The target is a DsbA oxidoreductase from Haloredivivus sp., or possibly one domain of it, and belongs to a family known for forming disulfide bonds in other proteins.

Target sequence: MPYDVNVGTGSGNVEWDGTEVELDGRPYLGDEDAEVTMVGYEDYFCPFCTGFHNPDFAAENNMNSAFEDILKNHIETGEVKYYFKNFPVVGGERPAEVSECFLEHGDAEAYWSFNYNHYQNSDELQELQQQNPDEYDSVMVSWAEKLDVEIDGFQSCIDNSEQSTTVQNHADEASALGATATPTQFVEGEMIEGAQPYSSFKPVIEDKLAQ

The site centres on the target's Cys46, Pro47 and Phe48. Around them lie a polar stretch from Glu60 to Asn64 that includes Met63, a hydrophobic loop carrying Val89 and Val90, a loop from Thr180 to Pro183, and the segment from Glu193 to Pro197. The target's Ser122, Asp123 and Gln126 form a polar, helical edge.

The starting design is a 66-residue minibinder that meets this site with its third and fourth helices and the loop between them.

Starting sequence: MTLKEVIEKAIEAMEEGDKEKMYAISPHALEHGLRNTAAYLSGKVKNSKRIKNYLLKSLKKLLKEV

The predicted pose of the binder on its target:
């Protein structure tokens, strides 16, 4: 588990502007009792999502990176409970499906380990998936083995695209909330679109904490 | 400029590689909330094929909806 925070699965949904956001059974980072719920809709092959989660990639590409600051200042402190949902706008469908197979046949820790490691290797994995999809899948099975995921179920899950409906439901939910691009974060229903700096997130999180 | 006109001009400028057109459209993209596109058009983010191709695909998908 690459994050030094509590990990759990949600128990119940939220409603933002008339849209139900499904969080029941979804993996989160942070405390179960956190006052602020944050949900990100993102694409594993989006370079702006990569920068958001990977400060070295962001620095190399002159992008904003806010996730590590949000993690340290708000998730580790117990203020924010963070969820990640899939919004593969243009190309990230395969890693999105694979992530859900890590959850189904592993656990929330396996899910977050995949999420972290994928963004740490995003360029290489995108090139691999484009040039040799079978080898990409083999690498994912190797990751599943290292994370003690149930391998026969995981292999079947990715081979048969068993999580494709889950991924589509996440994308439809993001669209219903008004998201049009990735990354898009919702902080208690307030939309922050694009790879914005931490300075855009801090006042929104603090305002929601004060309510 | 309308959101549709901004998207159309951004795609055209990016496909042509016309930096003057890209820079001119950037503030209009920002006004419509297209922050990633605006950052790319202004030259703030690195000019890489991965970033360009992702944004072009995203813009073309969005164009069908406006």
């Amino acid at each position: 588990m690459p994050y030094d925070v509590n990990v759990g699965t949600g128990s119940g949904n939220v409603e933002w502007d008339g849209t139900e956001v499904e969080l029941d059974g979804r993996p989160y980072l942070g405390d179960e009792d956190a006052e602020v719920t944050m949900v990100g809709y993102e694409d594993y092959f989006c370079p702006f999502c990569t920068g958001f989660h990977n400060p070295d990639f962001a620095a190399e590409n002159n992008m904003n990176s806010a996730f590590e600051d949000i993690l340290k200042n708000h998730i580790e402190t117990g203020e924010v409970k963070y969820y990640f949902k899939n919004f593969p706008v243009v190309g990230g469908e395969r890693p999105a499906e694979v992530s859900e197979c890590f959850l189904e046949h592993g656990d929330a820790e396996a899910y977050w380990s995949f999420n972290y490691n994928h963004y740490q290797n995003s360029d290489e994995l995108q090139e691999l998936q484009q040039q040799n999809p079978d080898e990409y899948d083999s690498v994912m099975v190797s990751w599943a083995e290292k994370l003690d995921v149930e391998i026969d179920g995981f292999q079947s899950c990715i081979d048969n695209s068993e999580q494709s409906t889950t991924v589509q439901n996440h994308a439809d939910e993001a669209s219903a909330l008004g998201a049009t691009a990735t990354p898009t974060q919702f902080v208690e229903g307030e939309m922050i679109e694009g790879a914005q700096p931490y300075s855009s997130f801090k006042p929104v999180i603090e305002d929601k904490l004060a309510q | 400029m309308t959101l549709k006109e901004v998207i159309e001009k951004a795609i055209e400028a990016m496909e042509e590689g016309d930096k003057e057109k890209m820079y001119a459209i950037s503030p209009h993209a920002l006004e419509h909330g297209l922050r990633n596109t605006a950052a790319y058009l202004s030259g703030k983010v690195k000019n890489s094929k991965r970033i360009k191709n992702y944004l072009l695909k995203s813009l073309k998908k969005l164009l069908k909806e406006v």

All structures, and every gain, loss or lack of change described here, are computational estimates rather than measurements. Each round edits the best binder so far, called the template, and compares the variant with it.

Round 1 makes the edit K57F in the binder's fourth helix, where Lys57 rests against the target's Val90. The variant's predicted affinity is lower than the template's, and the edit is dropped. Phe57 still lies on Val90, and the binder's Val45 and Tyr54 gain contact with the target's Phe48. These contacts do not explain the decline, although the ring finds no partner that the lysine lacked.

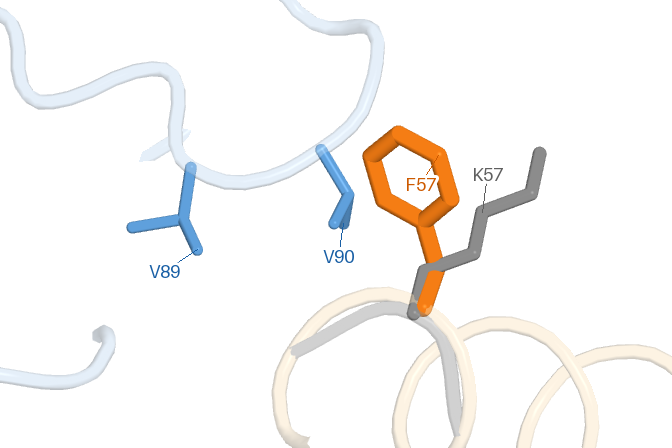
K57F beside the target's Val89 and Val90, with the old side chain in gray, the new one in orange and target residues in blue. The close-ups each come from a single predicted structure, whose polar contacts are dashed; only those that persist from model to model count as bonds in the text.

Round 2 combines V45T and L55K. The binder's Val45, in the loop, only grazes the target's Phe48 and Asn61 to Met63, while Leu55, in the fourth helix, packs against Phe48. In the model, the pair renders the binder far less sticky toward the target, and both edits are discarded. No reliable bound structure emerges. Each edit brings polarity near Phe48, which probably prefers hydrocarbon neighbours, but their effects cannot be separated.

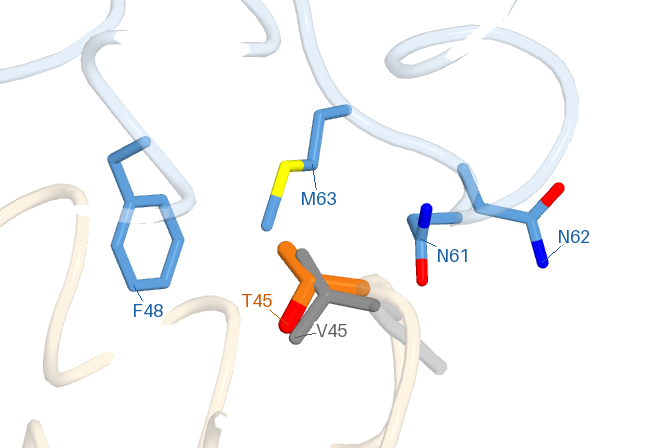
V45T laid onto the template's pose, near the target's Phe48, Asn61, Asn62 and Met63.

Round 3 tests I51Y. The binder's Ile51, in the fourth helix, nestles among the target's Pro47, Phe48, Asn61 and Met63. The edit seems to hurt predicted binding severely, so isoleucine stays. The variant cannot be placed on the target with confidence. A hollow that suits a compact, branched side chain is likely a poor match for a long ring with a polar tip.

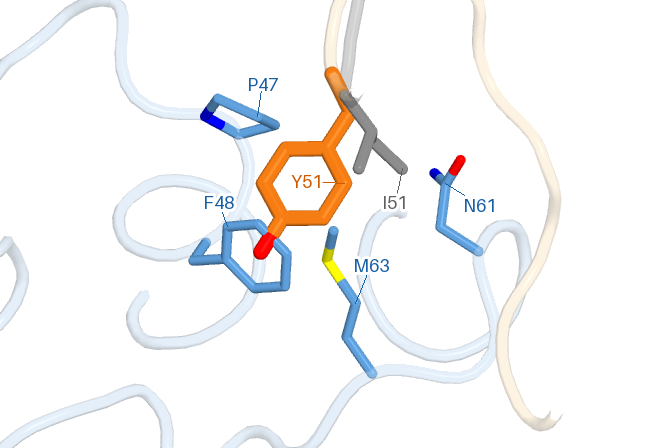
I51Y laid onto the template's pose, among the target's Pro47, Phe48, Asn61 and Met63.

Round 4 introduces K44R in the binder's loop, where Lys44 just brushes the target's Asn62. The variant is expected to bind about as avidly as the template, which is retained. Arg44 skims the target's Asn62 and Asn64 without engaging either firmly. Exchanging one long, positive side chain for another presumably changes little at the rim of the interface.

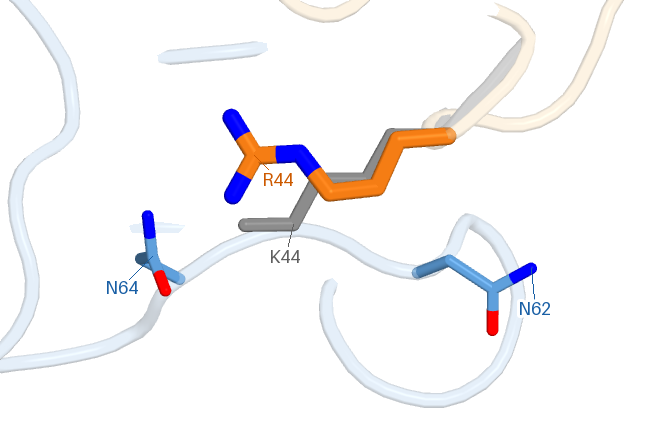
K44R near the target's Asn62 and Asn64.

Round 5 pairs R50N with K57F. The binder's Arg50, in the fourth helix, forms a salt bridge with the target's Asp123, lies against Pro47, and hydrogen-bonds to Ser122, Gln126 and the backbone of Phe45. The binder's Lys57 contacts the target's Val90. Together the edits are predicted to reduce affinity, and neither is kept. Asn50 hardly reaches the target's Pro47, Asp123 and Gln126, while Phe57 stays on Val90 and the binder's Tyr54 picks up the target's Phe48. A short, neutral amide cannot reproduce the salt bridge, but K57F is unfavorable alone, so the cost of R50N remains uncertain.

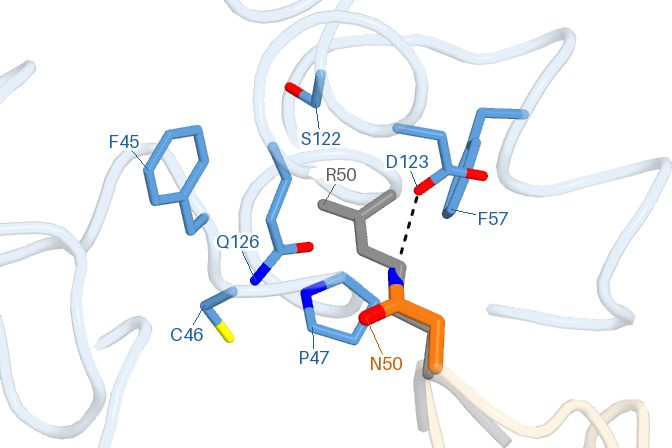
R50N with the target's Phe45, Pro47, Ser122, Asp123 and Gln126.

Round 6 makes the edit Y54K. The binder's Tyr54, in the fourth helix, covers the target's Cys46, Pro47 and Val90 and hydrogen-bonds to Thr182. Computed affinity falls far below the template's, and the edit is rejected. The model finds no dependable binding arrangement. Lysine probably cannot replace the broad ring, and it would bring a charge onto a largely nonpolar surface.

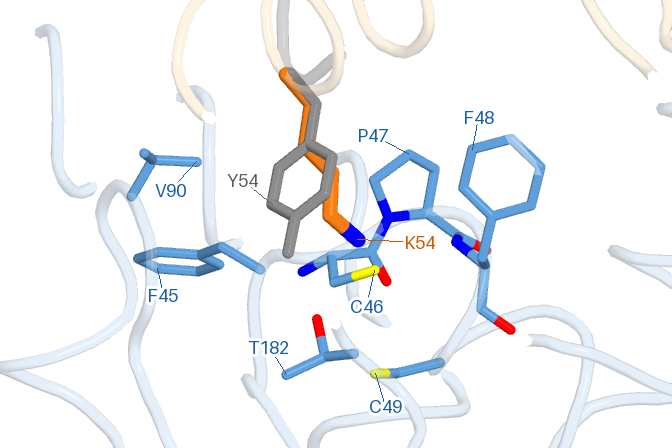
Y54K laid onto the template's pose, over the target's Cys46, Pro47, Phe48, Val90 and Thr182.

Round 7 tests K57A, shortening the binder's lysine that leans on the target's Val90. The edit renders the modelled binder stickier, and this variant becomes the template. Ala57 still touches Val90, so the contacts offer no clear explanation. Alanine favors helices and has little flexibility to lose on binding, either of which might contribute.

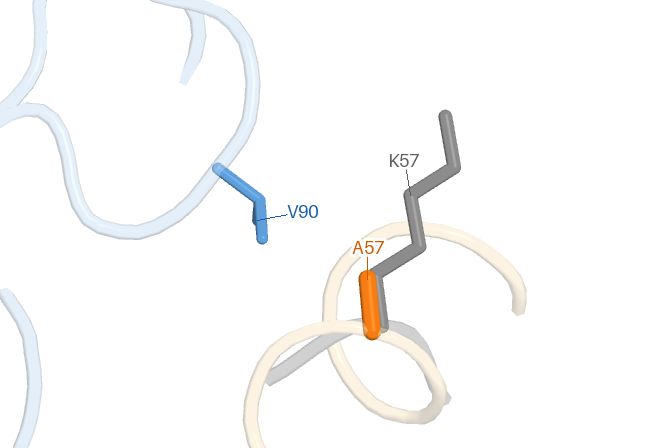
K57A next to the target's Val90.

Round 8 introduces K46D. The binder's Lys46, in the loop, lies against the target's Asn61, and the two share a backbone hydrogen bond. The edit appears to harm predicted binding greatly and is not adopted. Asp46 keeps those contacts and adds a hydrogen bond to the target's Asn62, while the binder's Val45 settles against the target's Met63. Since the contacts do not account for the loss, charge is a plausible cause: the target is acidic overall, and its Glu60 lies nearby.

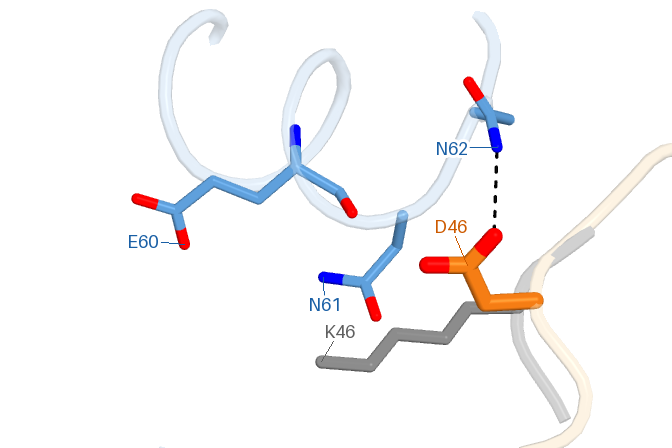
K46D beside the target's Glu60, Asn61 and Asn62.

Round 9 makes the edit S58Y in the binder's fourth helix, where Ser58 scarcely reaches the target's Val89, Val90 and Thr180. The variant is expected to bind more avidly than the template and replaces it, carrying both Ala57 and Tyr58. The new ring packs against the target's Val89, Val90 and Ala181 and hydrogen-bonds to the backbone of Thr180. The binder's Tyr54 gains the target's Phe48, while Ala57 draws away from Val90. Tyrosine likely fills a space between two target loops that serine leaves open.

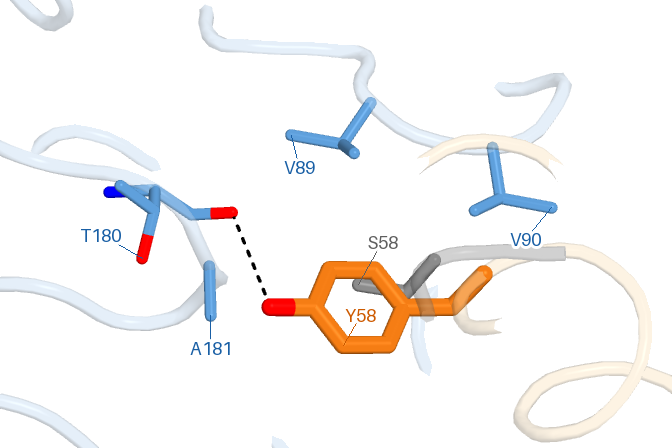
S58Y among the target's Val89, Val90, Thr180 and Ala181.

Round 10 combines R35F with A57K, a return to the original lysine. The binder's Arg35, in the third helix, rests on the target's Gln196, and Ala57 now only grazes the target's Val90. The pair is predicted to enhance affinity, and both edits enter the template. Phe35 lies across the target's Ala195 and Gln196, Lys57 reaches Val90, and the binder's Leu62 gains contact with the target's Thr180. The binder's Tyr58 loses Val90 and its hydrogen bond to Thr180, and Arg50 loses contact with the target's Ser122. A flat ring may cover the Ala195 segment better than arginine does, though neither edit can be credited separately.

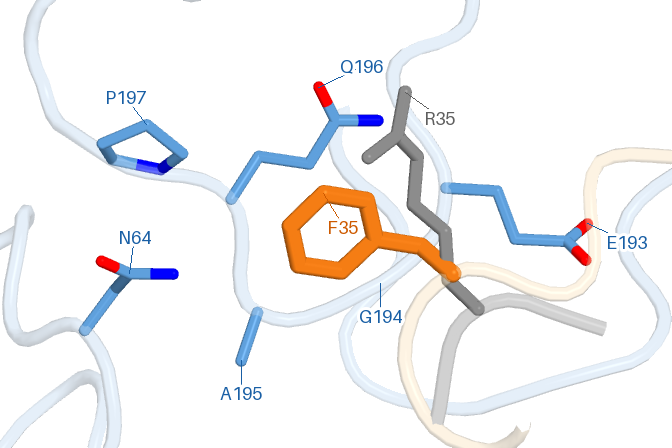
R35F along the target's Gly194, Ala195, Gln196 and Pro197.

Round 11 pairs Y54D with Y58F. The binder's Tyr54 spans the target's Cys46, Pro47, Phe48 and Val90 and hydrogen-bonds to Thr182, while Tyr58 sits on the target's Val89 and Ala181. The variant's predicted affinity is lower than the template's, so both tyrosines remain. Asp54 retains only Pro47, and Phe58 lies on the target's Thr180 and Ala181, away from Val89. Trading the ring at position 54 for a charge is the likelier cause, in line with round 6, but Y58F may also contribute.

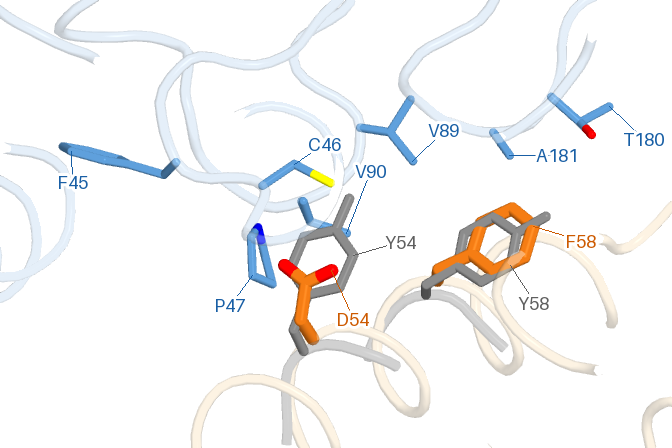
Y54D and Y58F with the target's Cys46, Pro47, Val89, Val90, Thr180 and Ala181.

Round 12 tests N36T. The binder's Asn36, in the third helix, packs against the target's Phe48 and hydrogen-bonds to the backbone at Thr182 and Ala195. The edit leaves the modelled binder much less sticky and is set aside. Thr36 keeps Phe48 but loses the hydrogen bonds, and the binder's Leu62 slips off the target's Thr180. Threonine probably lacks the reach and geometry to bridge these backbone groups.

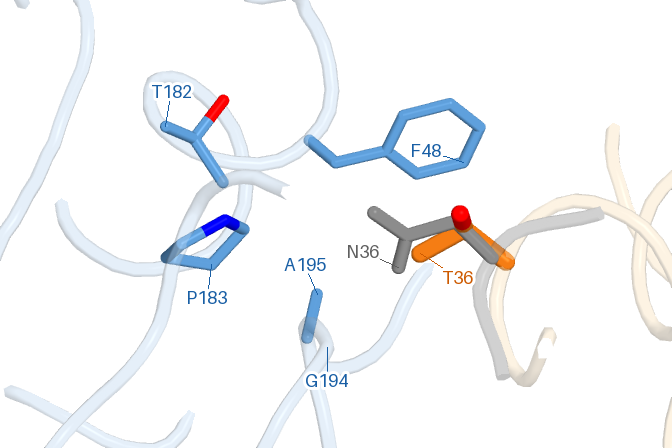
N36T near the target's Phe48, Thr182 and Ala195.

Round 13 tries N36Q, lengthening the binder's amide that touches the target's Phe48 and bonds to the Thr182 and Ala195 backbone. This edit seems to hurt predicted binding badly, and asparagine is kept. Gln36 preserves those interactions and adds the target's Gly194, and the binder's Arg50 regains the target's Ser122. However, the binder's Phe35 loses the target's Ala195 and Gln196, and Val45 loses Phe48. The extra methylene may displace neighbouring binder residues, suggesting that this position needs both the amide and asparagine's length.

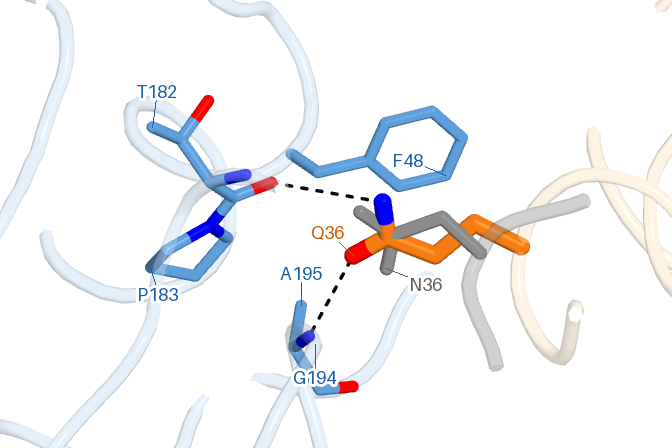
N36Q near the target's Phe48, Thr182, Gly194 and Ala195.

Round 14 combines K44N and K46R in the binder's loop. Lys44 lightly touches the target's Asn62, and Lys46 packs against the target's Asn61 and shares a backbone hydrogen bond with it. The variant is expected to bind about as avidly as the template, and the edits are not carried forward. Asn44 makes a hydrogen bond to Asn62 involving the backbone, and Arg46 reproduces the lysine's contacts. Taken with round 8, this suggests that positive charge matters more at position 46 than the particular side chain.

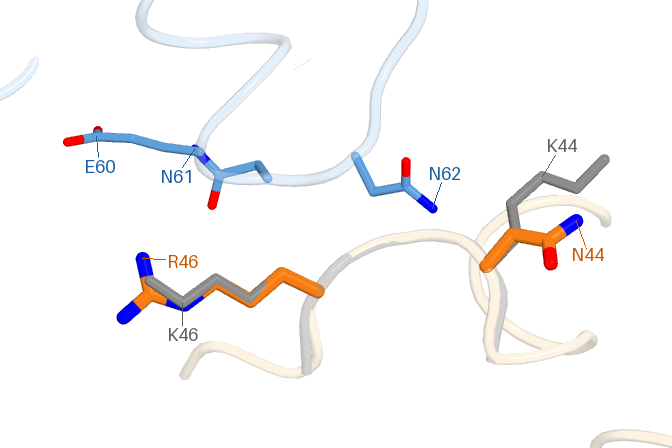
K46R and K44N beside the target's Glu60, Asn61 and Asn62.

Round 15 pairs R50H with I51H. The binder's Arg50 forms a salt bridge with the target's Asp123 and hydrogen-bonds to Gln126, while Ile51 sits among the target's Pro47, Phe48, Asn61 and Met63. The edits are predicted to reduce affinity sharply, and the template stands. His50 contacts only Pro47, and His51 keeps Pro47, Asn61 and Met63 but loses Phe48. Histidine is shorter than arginine and mostly uncharged, and it is more polar than isoleucine, so either edit could be responsible.

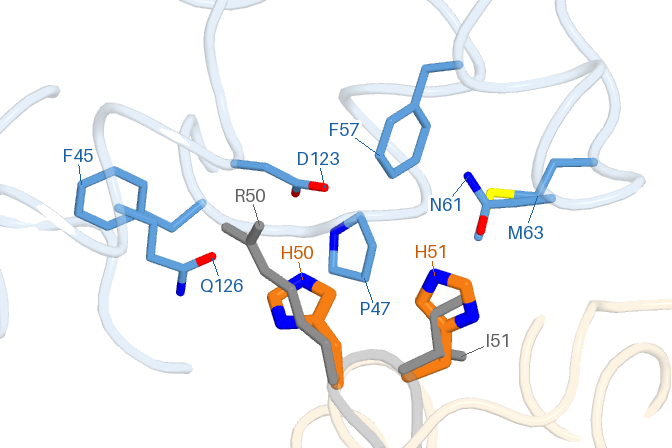
R50H and I51H with the target's Pro47, Asn61, Met63, Asp123 and Gln126.

The best design overall is the template from round 10. With Lys57 restored, it differs from the start only by R35F and S58Y. Its predicted binding is far better than that of the starting design, and its interface is modelled with confidence.

Final sequence: MTLKEVIEKAIEAMEEGDKEKMYAISPHALEHGLFNTAAYLSGKVKNSKRIKNYLLKYLKKLLKEV

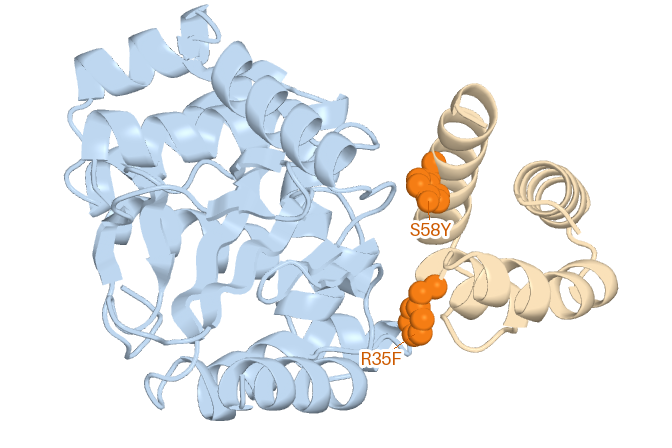
The final complex, with the target in pale blue, the binder in pale orange and the side chains that differ from the start as orange spheres.

For this target, the predictions favor a largely hydrophobic centre held by well-placed polar groups. The binder's Ile51 and Tyr54 cover the target's Pro47 and Phe48, with a compact aliphatic side chain preferred at 51 and tyrosine over a charged residue at 54. The binder's Val45 and Leu55 add nonpolar cover on Phe48, and making both polar is strongly disfavored. Binder position 36 calls for asparagine to reach the target's Thr182 and Ala195 backbone, as both threonine and glutamine fare much worse.

Around this centre, the predictions favor tyrosine at binder position 58, against the target's Val89 and Ala181. Phenylalanine at 35, over the target's Ala195 and Gln196, and arginine at 50, facing its Asp123, also appear useful, although the evidence for both comes from paired edits. Binder position 46 accepts lysine or arginine but not aspartate, position 44 tolerates the polar alternatives tried, and position 57 suits alanine or lysine better than phenylalanine. Added contacts alone are a poor guide, and the predictions argue against edits that crowd the centre, place charge on it or bring an acid near the target's Glu60.